The starting design was an 83-residue minibinder that lay with two helices against an NAD/NADP transhydrogenase alpha subunit-like protein from Azospirillum humicireducens.

Target sequence: MGRTTDALSTPDCCLVVMLSAGMPKQVAVPQGATVMLASCTGPFWVRYGGPATLPSTDILDGTAPELNPAARSVAGLSSLGLVAPADCVLNLSFYR

Starting binder sequence: SRRYRYGDVELSEKEVRSMRLSILEMKRVGFSLEEIVEELVDAYIKNLGIKNPDALAELIMEQMRKLGYDANFEFEYEEEAQQ

Here is the predicted structure of the unmutated complex.
Amino acid sequence: MGRTTDALSTPDCCLVVMLSAGMPKQVAVPQGATVMLASCTGPFWVRYGGPATLPSTDILDGTAPELNPAARSVAGLSSLGLVAPADCVLNLSFYR
Amino acid sequence: SRRYRYGDVELSEKEVRSMRLSILEMKRVGFSLEEIVEELVDAYIKNLGIKNPDALAELIMEQMRKLGYDANFEFEYEEEAQQ
Repeated sequence: MGRTTDALSTPDCCLVVMLSAGMPKQVAVPQGATVMLASCTGPFWVRYGGPATLPSTDILDGTAPELNPAARSVAGLSSLGLVAPADCVLNLSFYR
Repeated sequence: SRRYRYGDVELSEKEVRSMRLSILEMKRVGFSLEEIVEELVDAYIKNLGIKNPDALAELIMEQMRKLGYDANFEFEYEEEAQQ
């Protein structure tokens, strides 16, 4: 009862996303979510707008998708674009 | 399992189910049908190495029609985007 901790509580919502190699998938951010934690059985890329693409060349203009984000603020986001180079299983945990 | 084909573009049933889910989600968040086709064609070309964007667009629009959307517009893709 009387100690301070920085650990997050258990999530308010957990999603499992099956990713097929190269196939982009768009997934809803649960309404009211502010924080997302991600864990995956393989590498994956996230785009915070539309469908994700697998990078094949340098992307130096700041628009690249993000590889393996562990935790991100998602306040104000409605959906995520996801893609992986190989089949994998992605868990997304959300907090209000 | 079932295959979905148009021209030289072929997708598995699992791939088409993933496509339908993305169409539904993008529509929900406010993309127009034309914007969805543009975004998905670009992503699929880059991710899967598909060489025929017109055939791919037709497959996508067919899935939109099966989902109940009025996808009867013409699609124009700039075929050789910069690398």

The binder's first helix ran along the target's Gln26 to Ala28 strand and reached its Ser78 and Ser79. The second covered two target loops, Gly22 to Pro24 and Pro51 to Leu54, and formed a salt bridge from binder Glu39 to target Arg47. All structures and outcomes here were computed, not measured, with each mutation's effect inferred from the predicted interface.

The first design combined p.Ser22Asp, p.Glu25Trp, p.Lys46Tyr and p.Asn47Ala. Binder Ser22 had hydrogen-bonded to the target's Gln26 backbone, Glu25 had lain along that strand, Lys46 had touched target Thr53, and Asn47 had hydrogen-bonded to both loops. The predicted grip was looser than the starting design's. No reliable pose emerged. Losing the asparagine's bonds may have mattered, but no mutation could be singled out.

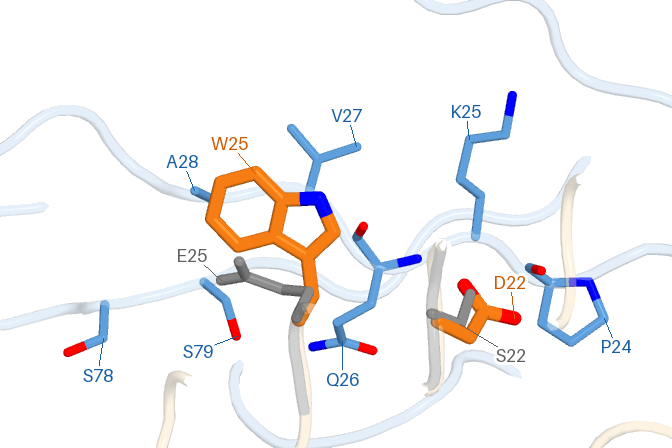
Binder p.Glu25Trp and p.Ser22Asp on the earlier pose near target Pro24 to Ala28, with old side chains gray, new ones orange and target residues blue. The close-ups each come from a single predicted structure, whose polar contacts are dashed; the text goes by what most predictions agree on, which may be fewer bonds.

The next design carried p.Lys14Arg, p.Glu15Gln, p.Glu25Ala and p.Asn47Ser. Binder Lys14 had grazed target Ser20 and Glu15 had touched target Met23, while Glu25 and Asn47 had held the strand and loops. The variant was predicted to bind about equally well and was not kept. It sat differently, with binder Ala25 against target Val35, Ala71 and Arg72, and a backbone hydrogen bond between binder Ser47 and target Cys40. It therefore said little about the original site.

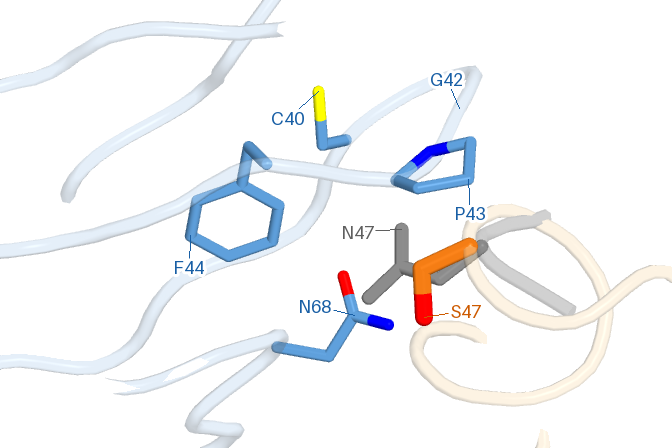
Binder p.Asn47Ser near target Cys40, Pro43 and Phe44, with the old binder laid onto the new pose.

The mutation p.Asn72Asp changed a binder loop residue with no lasting target contact. Predicted binding was on par with the starting design, which stayed in place. The aspartate made no steady contact either, probably explaining the indifference.

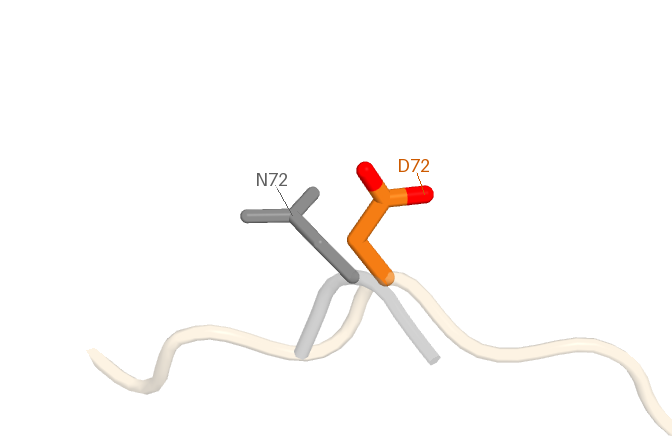
Binder p.Asn72Asp, with no target residue near enough to draw.

Next came p.Glu39Asn with p.Asn47Met, replacing the binder's salt-bridging glutamate and the asparagine bonded to the target's Gly22, Ala52 and Leu54 backbone. Predicted affinity fell. The model settled on no convincing pose, possibly because two polar anchors had gone at once.

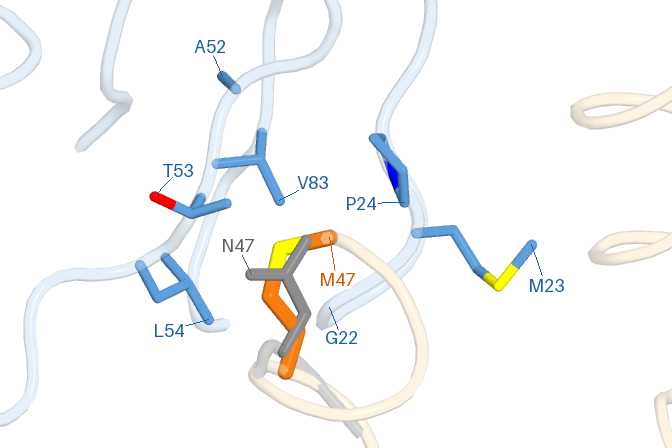
Binder p.Asn47Met on the earlier pose, near target Gly22 to Pro24 and Ala52 to Leu54.

The mutation p.Met61Lys altered the binder's third helix, where the methionine had no regular contact with the target. Modelled binding held steady, and the change was not adopted. The lysine also stayed out of the interface.

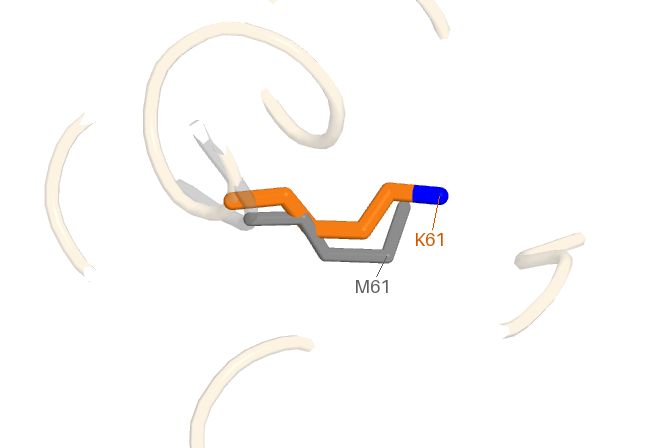
Binder p.Met61Lys, with no target residue within drawing range.

Another design combined p.Glu15Gln, p.Ser22Asn, p.Glu25Asn and p.Leu48Phe. The old residues had touched, respectively, the target's Met23, its Gln26 backbone, its strand and Ser79, and its Gly22. This variant was predicted to bind far more tightly and became the best design so far.

Binder Asn22 now hydrogen-bonded to the backbone of both target Pro24 and Gln26, and packed against target Lys25 and Gln26. Binder Asn25 also bonded to that Gln26 backbone, Gln15 still touched target Met23, and Phe48 rested on target Met23 and Pro24. An asparagine amide can both donate and accept hydrogen bonds, which suits exposed backbone, while an aromatic ring suits methionine and proline. This design alone could not apportion the credit.

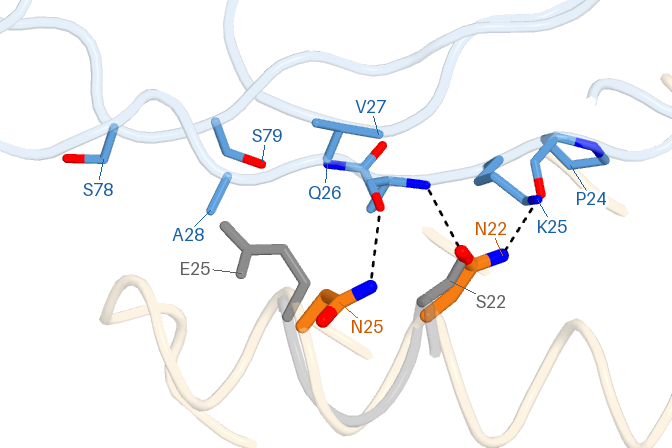
Binder p.Glu25Asn and p.Ser22Asn beside target Pro24 to Ala28, Ser78 and Ser79.

On this new background, p.Asn25Glu restored the original glutamate in place of the asparagine bonded to target Gln26. The predicted grip was much looser. Glutamate packed on target Gln26 and Ala28 and bonded to the latter's backbone, but binder Asn22 lost its packing. A long, charged side chain here probably fitted the strand poorly and unsettled its neighbour.

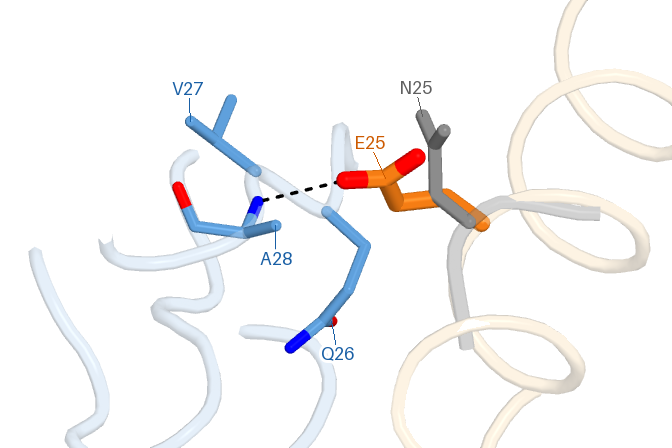
Binder p.Asn25Glu against target Gln26, Val27 and Ala28.

The pair p.Asn22Ser and p.Glu39Asn replaced the binder residues that held the target's Pro24 and Gln26 backbone and its Arg47. The variant was expected to bind far worse than the best design so far. It had no dependable pose, and either loss could have been responsible.

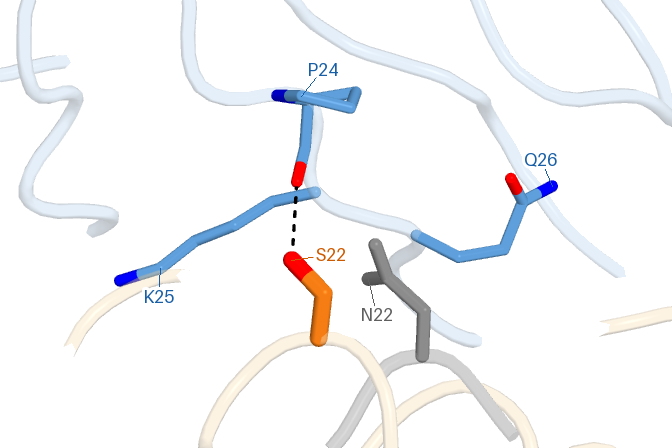
Binder p.Asn22Ser near target Pro24, Lys25 and Gln26.

Then p.Asn22Ser was tried alone, removing the asparagine with its two backbone partners. Predicted binding was far below that of the best design so far, and no pose was trustworthy. Serine is shorter and, in the starting design, had bonded only to target Gln26, so it probably could not bridge both partners.

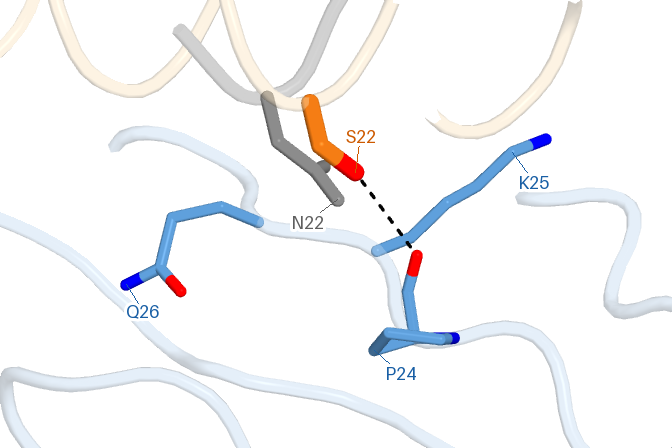
Binder p.Asn22Ser beside the target's Pro24 to Gln26 stretch.

Likewise, p.Glu39Asn was tried alone, at the residue that paired with target Arg47 and leaned on target Pro51. Computed affinity fell, though less steeply. Asparagine kept the proline contact but lost the salt bridge, suggesting that the charge pair helped without being essential to the pose.

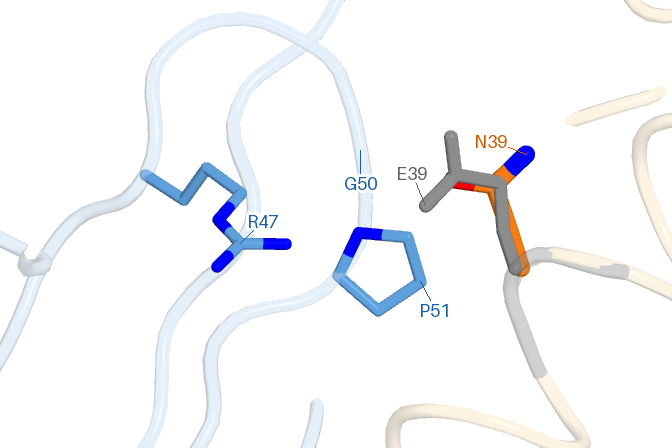
Binder p.Glu39Asn near target Arg47, Gly50 and Pro51.

The following design carried p.Asn22Ser, p.Val29Gly, p.Phe48Leu and p.Gln82Glu. Besides Asn22's hold on the backbone, binder Val29 had touched target Ala28 and Ser78, Phe48 had covered target Met23 and Pro24, and Gln82 had no steady partner. Modelled binding weakened sharply. Of the asparagine's two backbone partners, serine kept only target Gln26. Glycine hardly reached target Ser78, leucine shifted to target Gly22 and Met23, and glutamate stayed clear. Shrinking three interface side chains probably cost too much contact, though serine alone might have accounted for the drop.

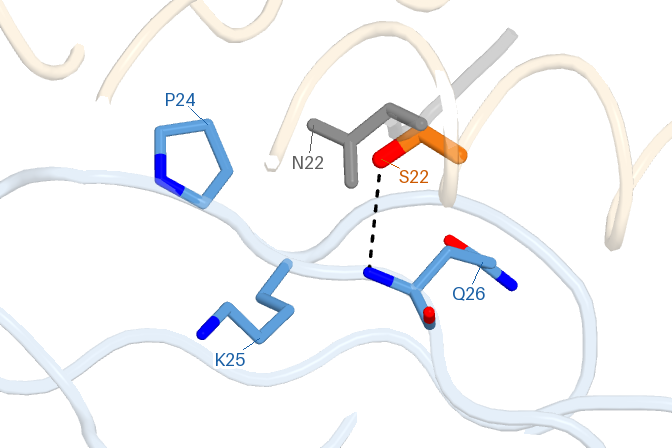
Binder p.Asn22Ser with target Pro24, Lys25 and Gln26.

Next, p.Asn47Met was made by itself. The asparagine had packed on target Pro24 and Thr53 and bonded to the target's Ala52 and Leu54 backbone. The variant was predicted to bind more tightly and became the best design so far. Methionine gave up those bonds but packed against target Gly22, Pro24, Thr53 and Leu54, so a flexible, nonpolar chain apparently filled the space between the loops better. The same mutation had appeared in a weaker design earlier, but on another background and without the salt bridge.

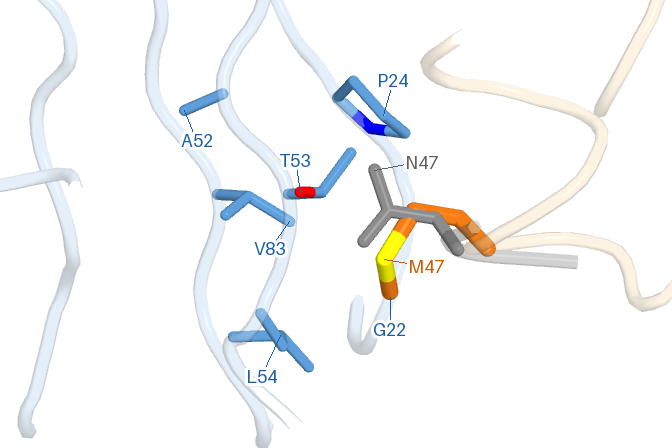
Binder p.Asn47Met among target Gly22, Pro24, Thr53 and Leu54.

To this were added p.Lys14Arg, p.Asn25Asp, p.Glu39Gln and p.Ala43Val. Binder Lys14 had brushed target Ser20 and Met23, Asn25 now lay on target Gln26 and Val27, and Glu39 and Ala43 touched target Pro51, with Glu39 also holding the salt bridge. The predicted grip was far looser, with no credible pose. Putting an acid at binder position 25 and removing one from 39 both echoed earlier losses, although neither was isolated here.

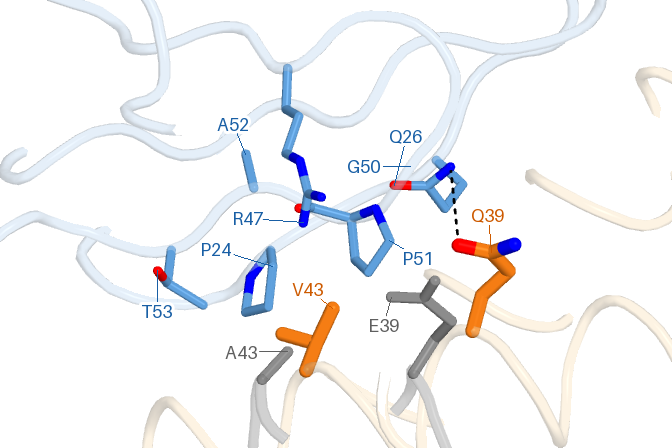
Binder p.Ala43Val and p.Glu39Gln near target Arg47 and Gly50 to Thr53.

The mutation p.Asn22Ser was then made on the methionine-bearing design, where the asparagine still bonded to target Pro24 and Gln26. The variant was predicted to bind far worse, and its pose was uncertain. Better packing on the second helix apparently could not replace this anchor on the first.

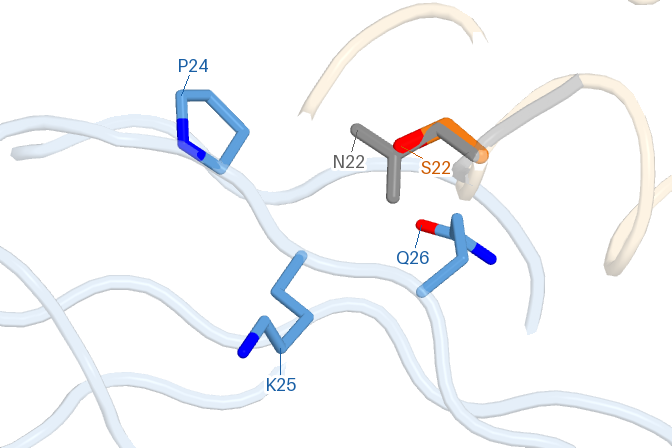
Binder p.Asn22Ser on the earlier pose, beside target Pro24 to Gln26.

Another design combined p.Lys14Arg, p.Asn22His, p.Leu40Ile and p.Met47Phe. Binder Lys14 and Leu40 had only skimmed the target, whereas Asn22 gripped its backbone and Met47 lay between its loops. Expected binding was far poorer than that of the best design so far. No firm pose was found. Rigid rings may have fitted badly at the two close contacts, but their effects could not be separated.

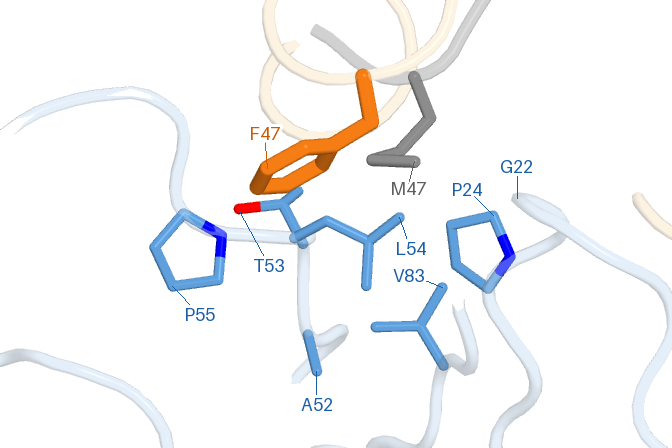
Binder p.Met47Phe on the earlier pose, near target Gly22, Pro24 and Ala52 to Pro55.

The pair p.Ala43Leu and p.Met47Arg replaced the binder's alanine against target Pro51 and its methionine between the loops. Predicted affinity fell steeply, and the model could not place the binder with confidence. Leucine may have crowded the proline, or arginine may have brought charge into a spot suited to nonpolar packing.

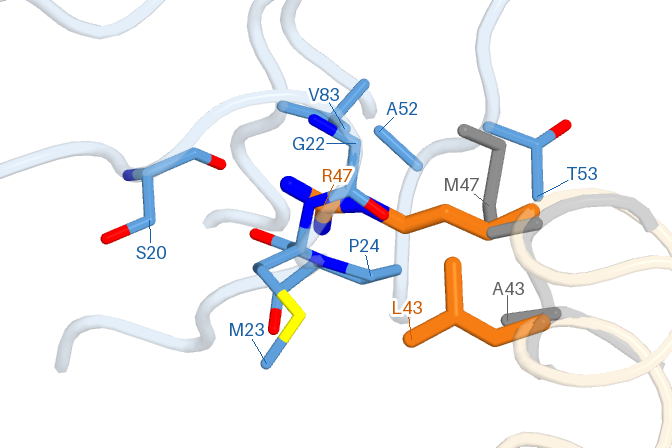
Binder p.Met47Arg and p.Ala43Leu on the earlier pose, near target Gly22 to Pro24, Ala52 and Thr53.

The next design paired p.Leu21Glu with p.Asn25Ile. Binder Leu21 had no steady contact, and Asn25 had packed on target Gln26 and Val27. Predicted binding improved, and both mutations were kept. Isoleucine extended the packing to target Ala28, while glutamate just grazed target Lys25. A branched, nonpolar side chain plausibly suited the strand, and the opposite charges may have helped, but neither mutation was tested alone.

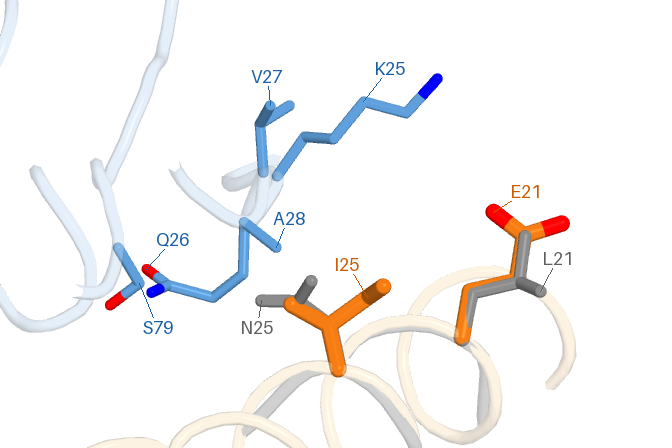
Binder p.Asn25Ile and p.Leu21Glu beside target Lys25 to Ala28 and Ser79.

That design was the best overall, with a confidently modelled interface and far better predicted binding than the start. It carried p.Glu15Gln, p.Leu21Glu, p.Ser22Asn, p.Glu25Ile, p.Asn47Met and p.Leu48Phe.

Final binder sequence: SRRYRYGDVELSEKQVRSMRENILIMKRVGFSLEEIVEELVDAYIKMFGIKNPDALAELIMEQMRKLGYDANFEFEYEEEAQQ

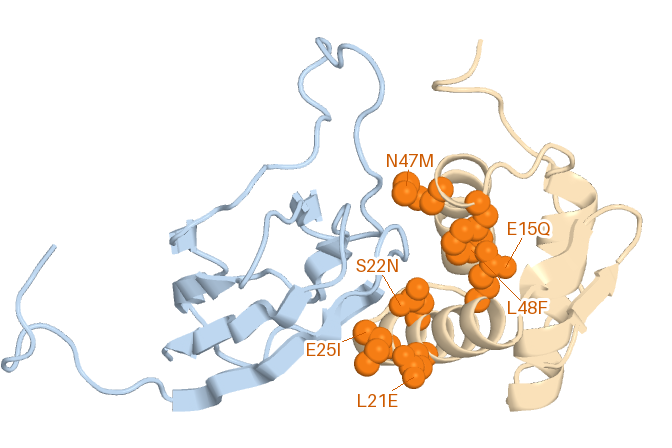
The final complex, with the target pale blue, the binder pale orange and side chains that differ from the start as orange spheres.

Against this target, the predictions favored asparagine at binder position 22 to hold the target's Pro24 and Gln26 backbone, glutamate at 39 to pair with target Arg47, and methionine at 47 between the loops. Single mutations supported each choice. They also favored an uncharged residue at binder position 25, with isoleucine in the best design. Phenylalanine at 48 over target Met23 and Pro24, valine at 29 and alanine at 43 belonged to that interface too, but were never tested singly. The predictions argued most clearly against serine at 22, glutamate at 25 and losing the charge at 39. Larger residues at 43, and phenylalanine or arginine at 47, appeared only in combinations predicted to bind far worse, so they warranted caution.